Single-residue variants of a nanobody against a bacterial four-helix bundle protein

A helical glutamate, surrounded by tyrosines and serines of the nanobody, distinguishes the binding site on this target, a bacterial four-helix bundle protein. All structures and binding effects described here are computed, and none is measured in a laboratory.

Target sequence: MTIKTKFDLEERTTEFAKSVIHLCKTLPFSPINERLISQLVGAAGSIGANYREANDALGKKDFLQRMRISRREAKETIHWLELIAEANENKRQEIELLYQEATELKKILSAIINKTEAINQSIS

Starting nanobody sequence: QLQLVESGGGLVQAGGSLRLSCTASGSVYLMGWFRQGPGKEREFVAVIYVLSGSTYYVDSVKGRFTISRDNAKNTLYLQMNSLKSEDTAVYYCAASRLMDIEIEYWGKGTRVTVSS

Residues are numbered sequentially along each chain, without an antibody numbering scheme. The glutamate is target E15, which at the start accepts hydrogen bonds from binder S52, S54 and Y56 and lies against binder Y49. Binder L51 rests between target S19, E94 and L98, while binder F34, R42 and W106 gather around I3 in the target's N-terminal tail. Each mutant carries one swap and is compared with the template, meaning the best design so far.

M99E gives a predicted gain and becomes the template. The binder's methionine lies against target R12 and E15, with a backbone hydrogen bond to target E101. The glutamate keeps the R12 contact but sits near the like charge of E101, and the hydrogen bond from binder S52 to target E15 disappears. Attraction to the positive arginine may outweigh these costs, although the contacts alone do not establish this.

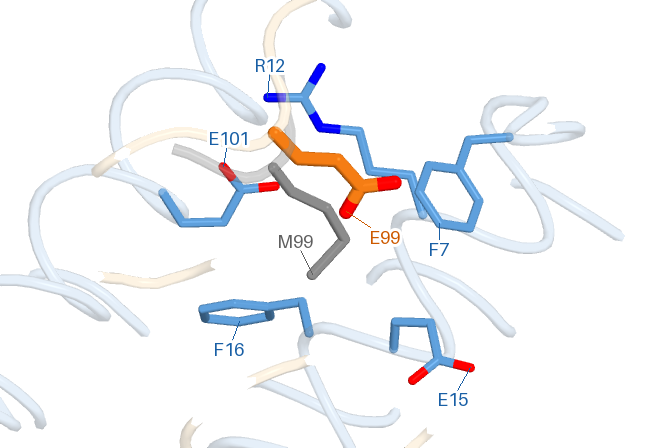
M99E, with the old side chain in gray, the new one in orange, and target residues including R12, E15 and E101 in blue. Here and below, any dashes link polar atoms that lie close in one sampled model; the description keeps to bonds found in a majority of the models.

E99Y comes out far behind in the prediction. The template's glutamate rests against target R12, whereas the tyrosine mutant cannot be placed reliably on the target. Lost charge, added bulk or both may be responsible, and E99 stays.

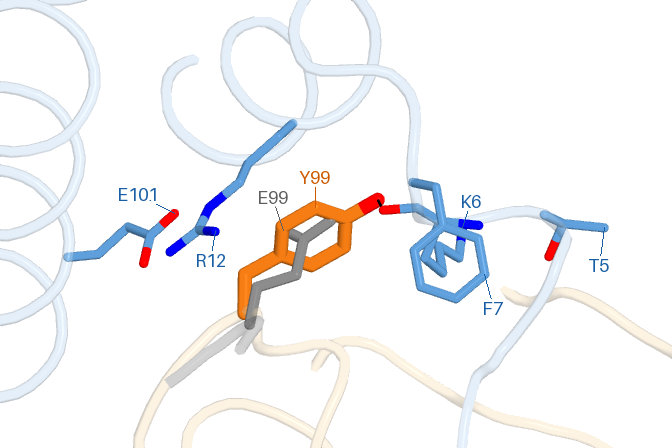
E99Y beside target F7, R12 and E101.

Y49I is expected to be a much weaker binder. In the template, the tyrosine touches target F7 and E15; with isoleucine, the model finds no dependable arrangement of the complex. A shorter, branched side chain probably cannot reproduce the broad, flat surface of the ring.

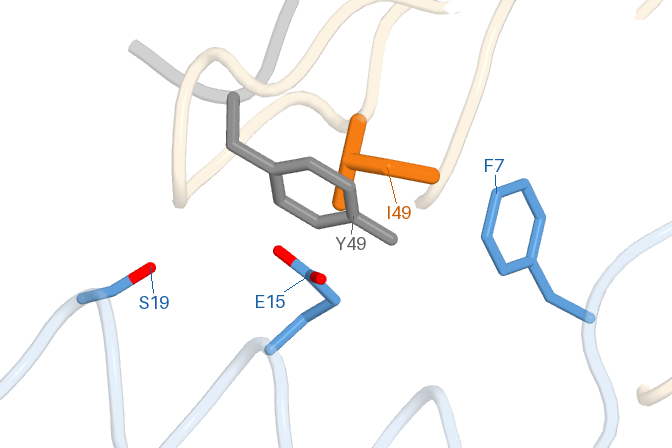
Y49I with target F7, E15 and S19.

With Y49R, the modelled interface deteriorates sharply. Arginine could in principle pair with target E15, but the tyrosine's contacts with that residue and target F7 give way to an uncertain binding mode. A complementary charge appears to be no substitute for the ring here.

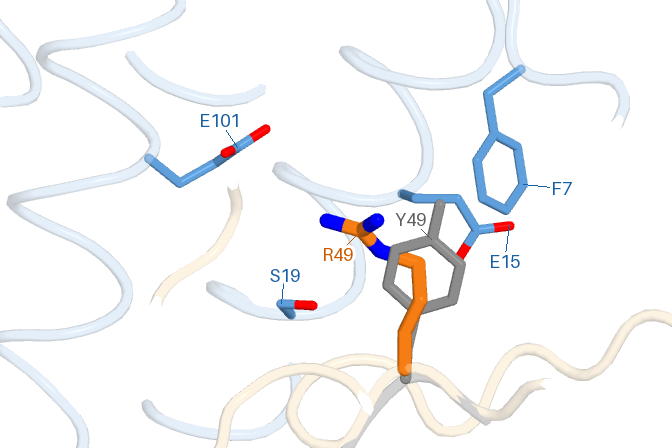
Y49R, overlaid on the template's pose, near target F7, E15, S19 and E101.

Y49M brings a large predicted loss. Methionine is hydrophobic and flexible enough to adapt to many pockets, yet putting it where tyrosine meets target F7 and E15 leaves the nanobody without a well-defined position. This suggests that hydrophobicity alone is insufficient.

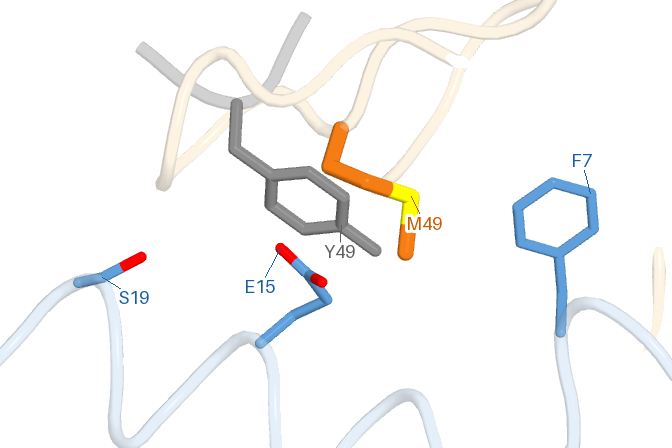
Target F7, E15 and S19 around the Y49M swap.

The Y49A mutant is much less likely to bind, by the model. Alanine removes nearly all of the side chain that reaches target F7 and E15, and no trustworthy complex emerges. Since so small a residue is unlikely to clash, the missing tyrosine itself is the probable cause.

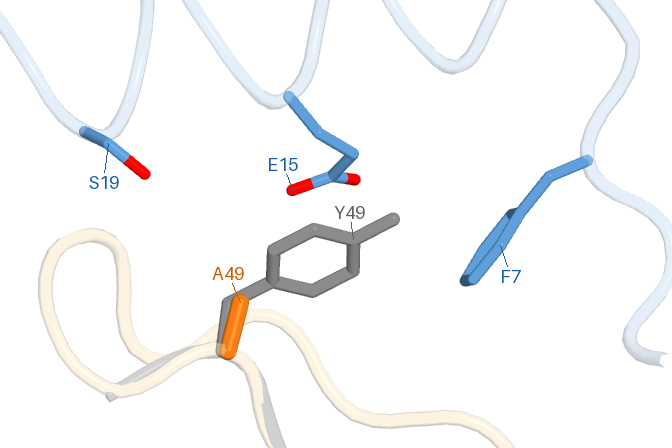
Y49A, overlaid on the template's pose, with target F7, E15 and S19.

Y56K falls well behind the template in the prediction. This binder tyrosine also lies against target F7 and E15, and it donates a hydrogen bond to E15. Lysine might form a salt bridge there, but the mutant's placement is unresolved. A rigid ring that combines packing with hydrogen bonding seems to suit the spot better than a flexible cation.

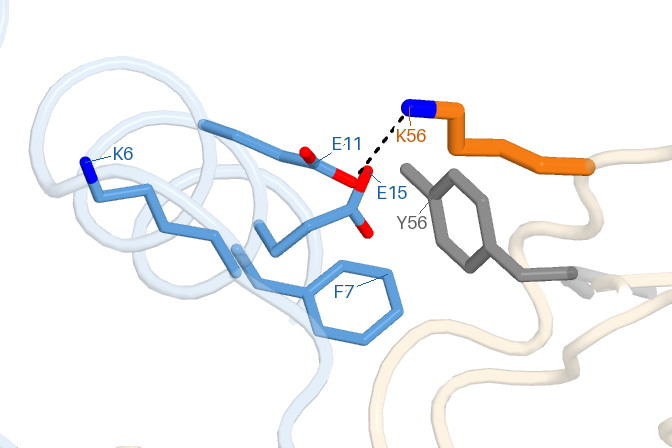
Y56K near target K6, F7, E11 and E15.

A large predicted loss follows R97E. The binder's arginine leans on target L97, while the glutamate mutant yields no reliable structure of the complex. That stretch of the target is rich in glutamates, including E94 and E101, so repulsion after the charge reversal is a plausible explanation.

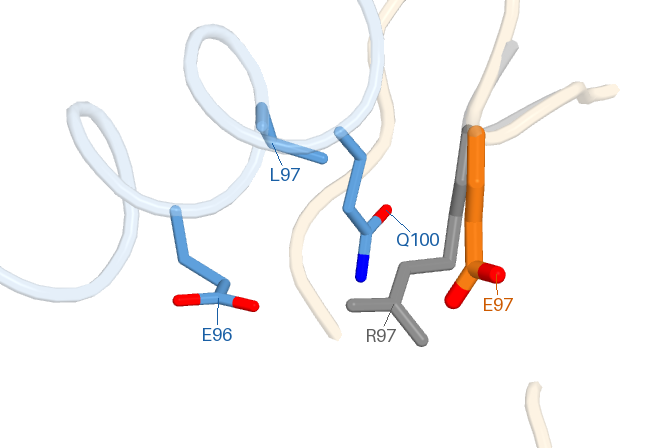
R97E alongside target E96, L97 and Q100.

I103N is expected to be a weaker binder. The isoleucine lies along target T2 and I3, and its backbone hydrogen-bonds to that of target M1. Asparagine keeps no consistent contact, and the nanobody shifts: binder Y29 moves from target E101 to R12, and binder R42 leaves target M1. The hydrophobic side chain probably helps hold the tail in position for backbone pairing, and the template keeps it.

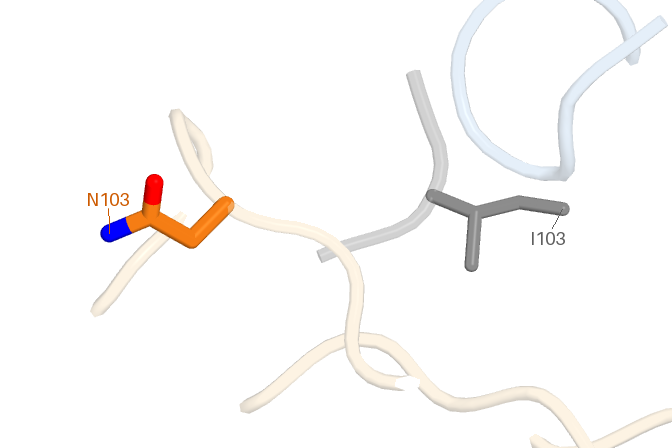
I103N, with the template overlaid on the mutant's pose and no target residue near enough to be drawn.

E99L makes binding much less likely, by the model. Leucine is similar in size to the glutamate that contacts target R12, and it removes the like charge near target E101, yet the mutant has no settled placement. Together with the methionine and tyrosine results, this points to a preference for negative charge at binder position 99.

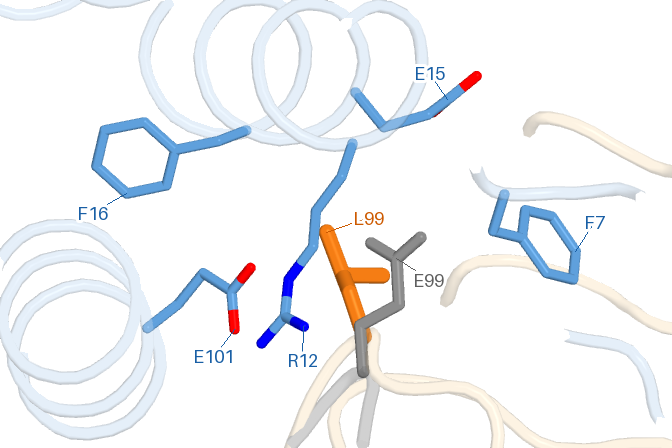
E99L among target F7, R12, E15, F16 and E101.

The modelled interface deteriorates severely with Y49P. The ring that meets target F7 and E15 is gone, and the model cannot orient the nanobody with any certainty. Proline also lacks a backbone amide hydrogen and restricts the chain, which may add local distortion to the lost packing.

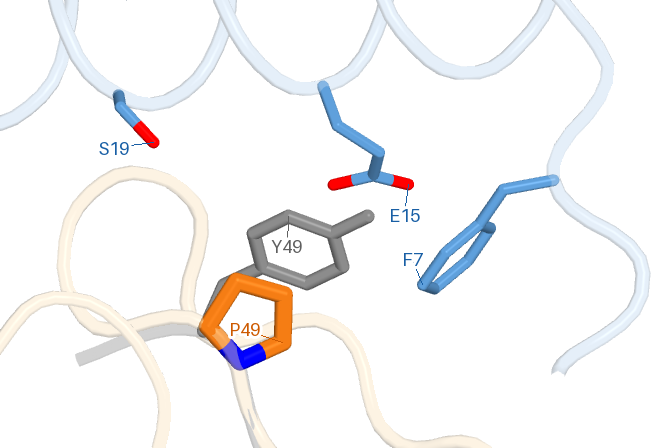
Y49P, overlaid on the template's pose, beside target F7, E15 and S19.

Y49H comes out far behind in the prediction. Histidine retains an aromatic ring, but a smaller and more polar one, and no credible binding mode replaces the tyrosine's contacts with target F7 and E15. The swaps at this position together suggest that tyrosine's particular size and shape matter, possibly along with its hydroxyl.

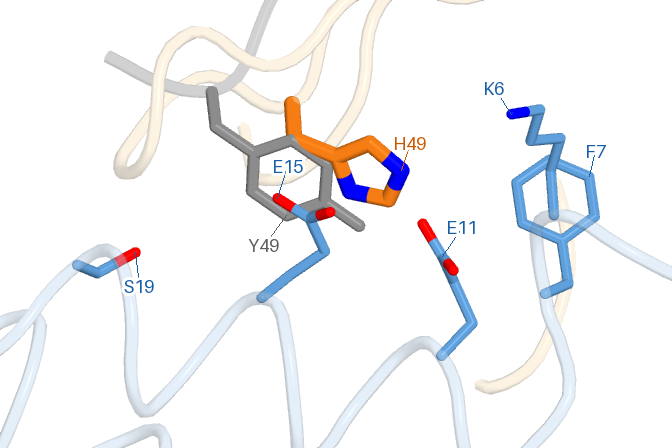
Y49H with target K6, F7, E11, E15 and S19.

For Y29R, the prediction is a large loss, and the template remains the M99E mutant. The binder's tyrosine sits against target E101, which might seem a natural partner for arginine, but the mutant's position on the target is indeterminate. As around target E15, ring packing may be worth more here than an opposite charge.

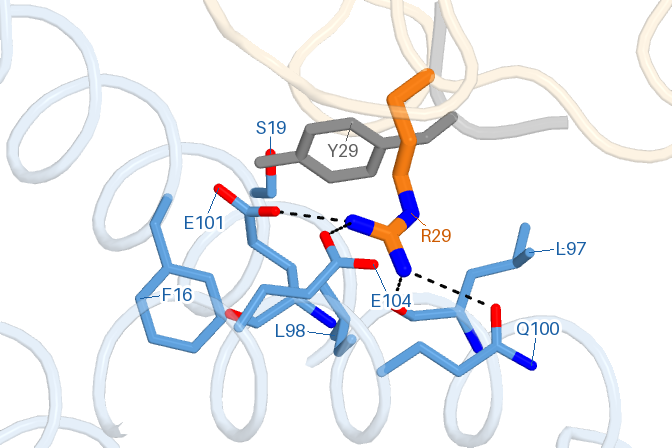
Y29R near target S19, L97, L98 and E101.

L51I comes out ahead in the prediction and is carried forward with M99E. Leucine contacts target S19, E94 and L98, and isoleucine keeps S19 and L98. Elsewhere, binder Y29 gains target L98, binder V47 reaches target I3, and binder Y56 forms a hydrogen bond to target E11, although binder Y49 and Y56 both lose target F7. Moving the branch closer to the backbone preserves hydrophobicity and may let the surrounding interface settle more favorably.

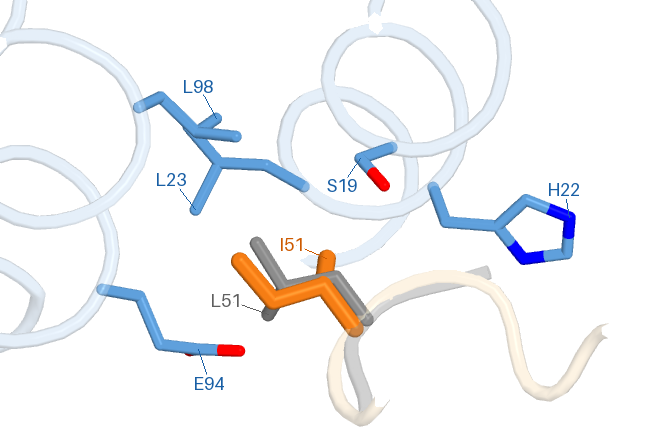
L51I among target S19, H22, L23, E94 and L98.

With V28A, the modelled interface improves greatly, and the swap joins the template. Valine and alanine both only graze target L97, so direct contacts do not explain the result. Farther away, binder L98 gains target E104 and binder R97 leaves target L97. Binder E99 is no longer close to the like charge of target E101, though it also gives up a salt bridge to target K4. The smaller side chain may act indirectly, by allowing the binder's loops to rearrange.

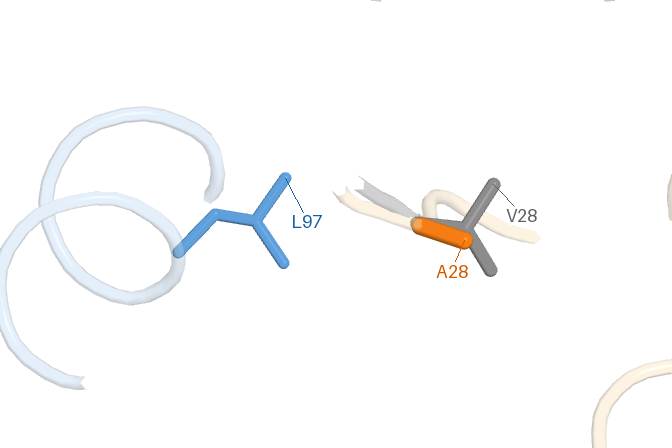
V28A beside target L97.

E99N is expected to bind much more weakly than this template. Glutamate lies against target K4 and R12; asparagine keeps R12 and makes backbone hydrogen bonds with target R12 and E101. However, binder Y29, V47 and Y56 lose their packing with target L98, I3 and E11, respectively. Every neutral residue tried here trails glutamate, which supports a role for its charge beside the basic target residues.

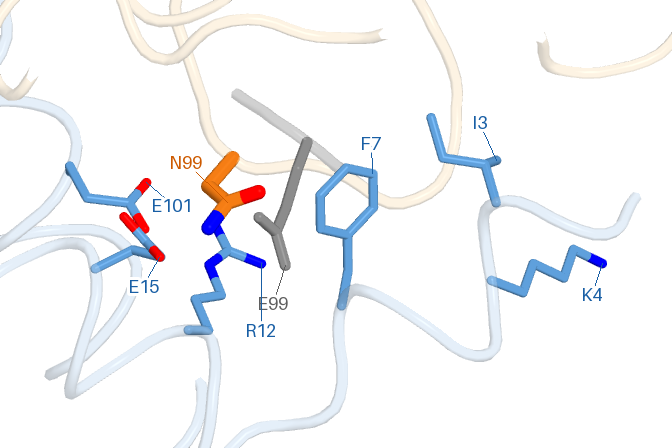
E99N with target K4, R12, E15 and E101.

D100Y produces a large predicted loss. The binder's aspartate forms a salt bridge with target R12, despite lying near the like charge of target E104. Tyrosine instead rests against target F7 and R12, while binder E99 loses target K4 and again approaches target E101. The added aromatic surface apparently cannot compensate for the disrupted charge pairing, and D100 stays.

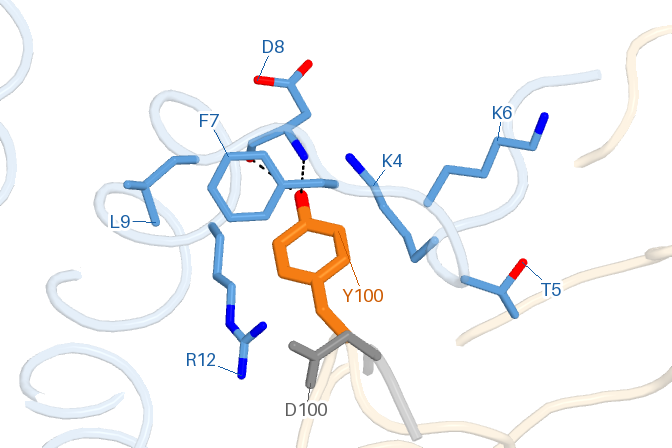
D100Y near target K4, F7 and R12.

The S27Y mutant is far less likely to bind, by the model. Serine and tyrosine both contact target Q93, so the larger residue gains no new partner, and elsewhere binder Y56 loses its packing against target E15. The added bulk may disturb the seating of the nanobody, but the contacts explain the size of the loss only in part.

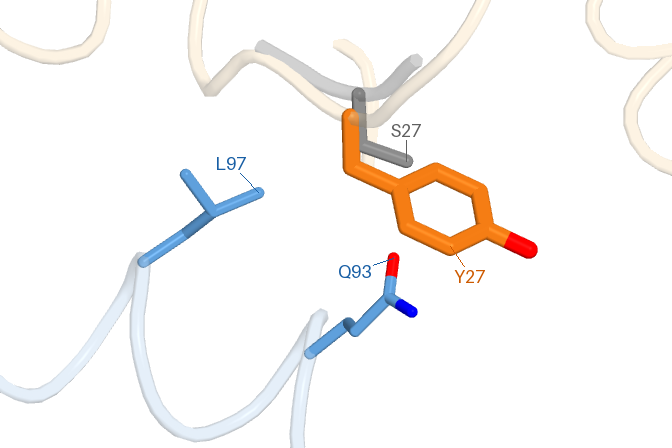
S27Y alongside target Q93 and L97.

The best design of the series combines M99E, L51I and V28A. It comes out far ahead of the starting nanobody in the prediction, and its interface is modelled with confidence.

Final nanobody sequence: QLQLVESGGGLVQAGGSLRLSCTASGSAYLMGWFRQGPGKEREFVAVIYVISGSTYYVDSVKGRFTISRDNAKNTLYLQMNSLKSEDTAVYYCAASRLEDIEIEYWGKGTRVTVSS

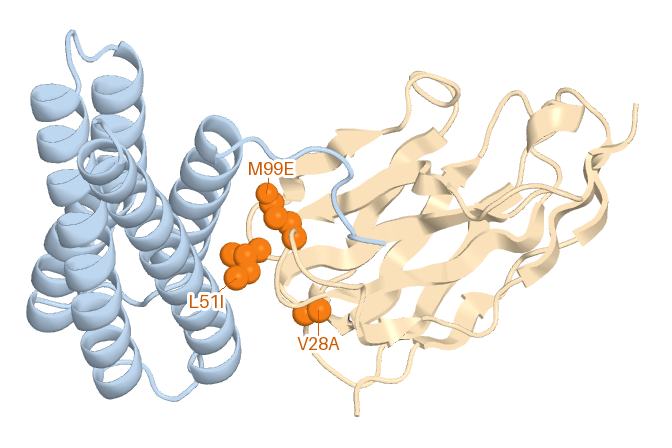
The whole final complex, with the target in pale blue, the binder in pale orange and the side chains changed by V28A, L51I and M99E as orange spheres.

On the target's helices, the predictions favor tyrosines against the glutamates: binder Y49 and Y56 at target E15, supported by a hydrogen bond from binder S54, and binder Y29 at target L98 and E101. Isoleucine is preferred to leucine at binder position 51, against target S19, E94 and L98. Target R12 and K4 call for acidic partners, with binder E99 touching both and binder D100 forming a salt bridge to R12. The target's tail is best served by a hydrophobic surface, where binder I103 pairs its backbone with target M1 and binder L30, F34 and V47 surround target I3.

Small residues are favored at binder positions 27 and 28, and arginine over glutamate at 97. The changes to avoid, by the model, are replacing the interface tyrosines, even with positive residues that seem to complement the target's glutamates, removing the negative charge at binder position 99 or 100, adding bulk at 27, and making 103 polar.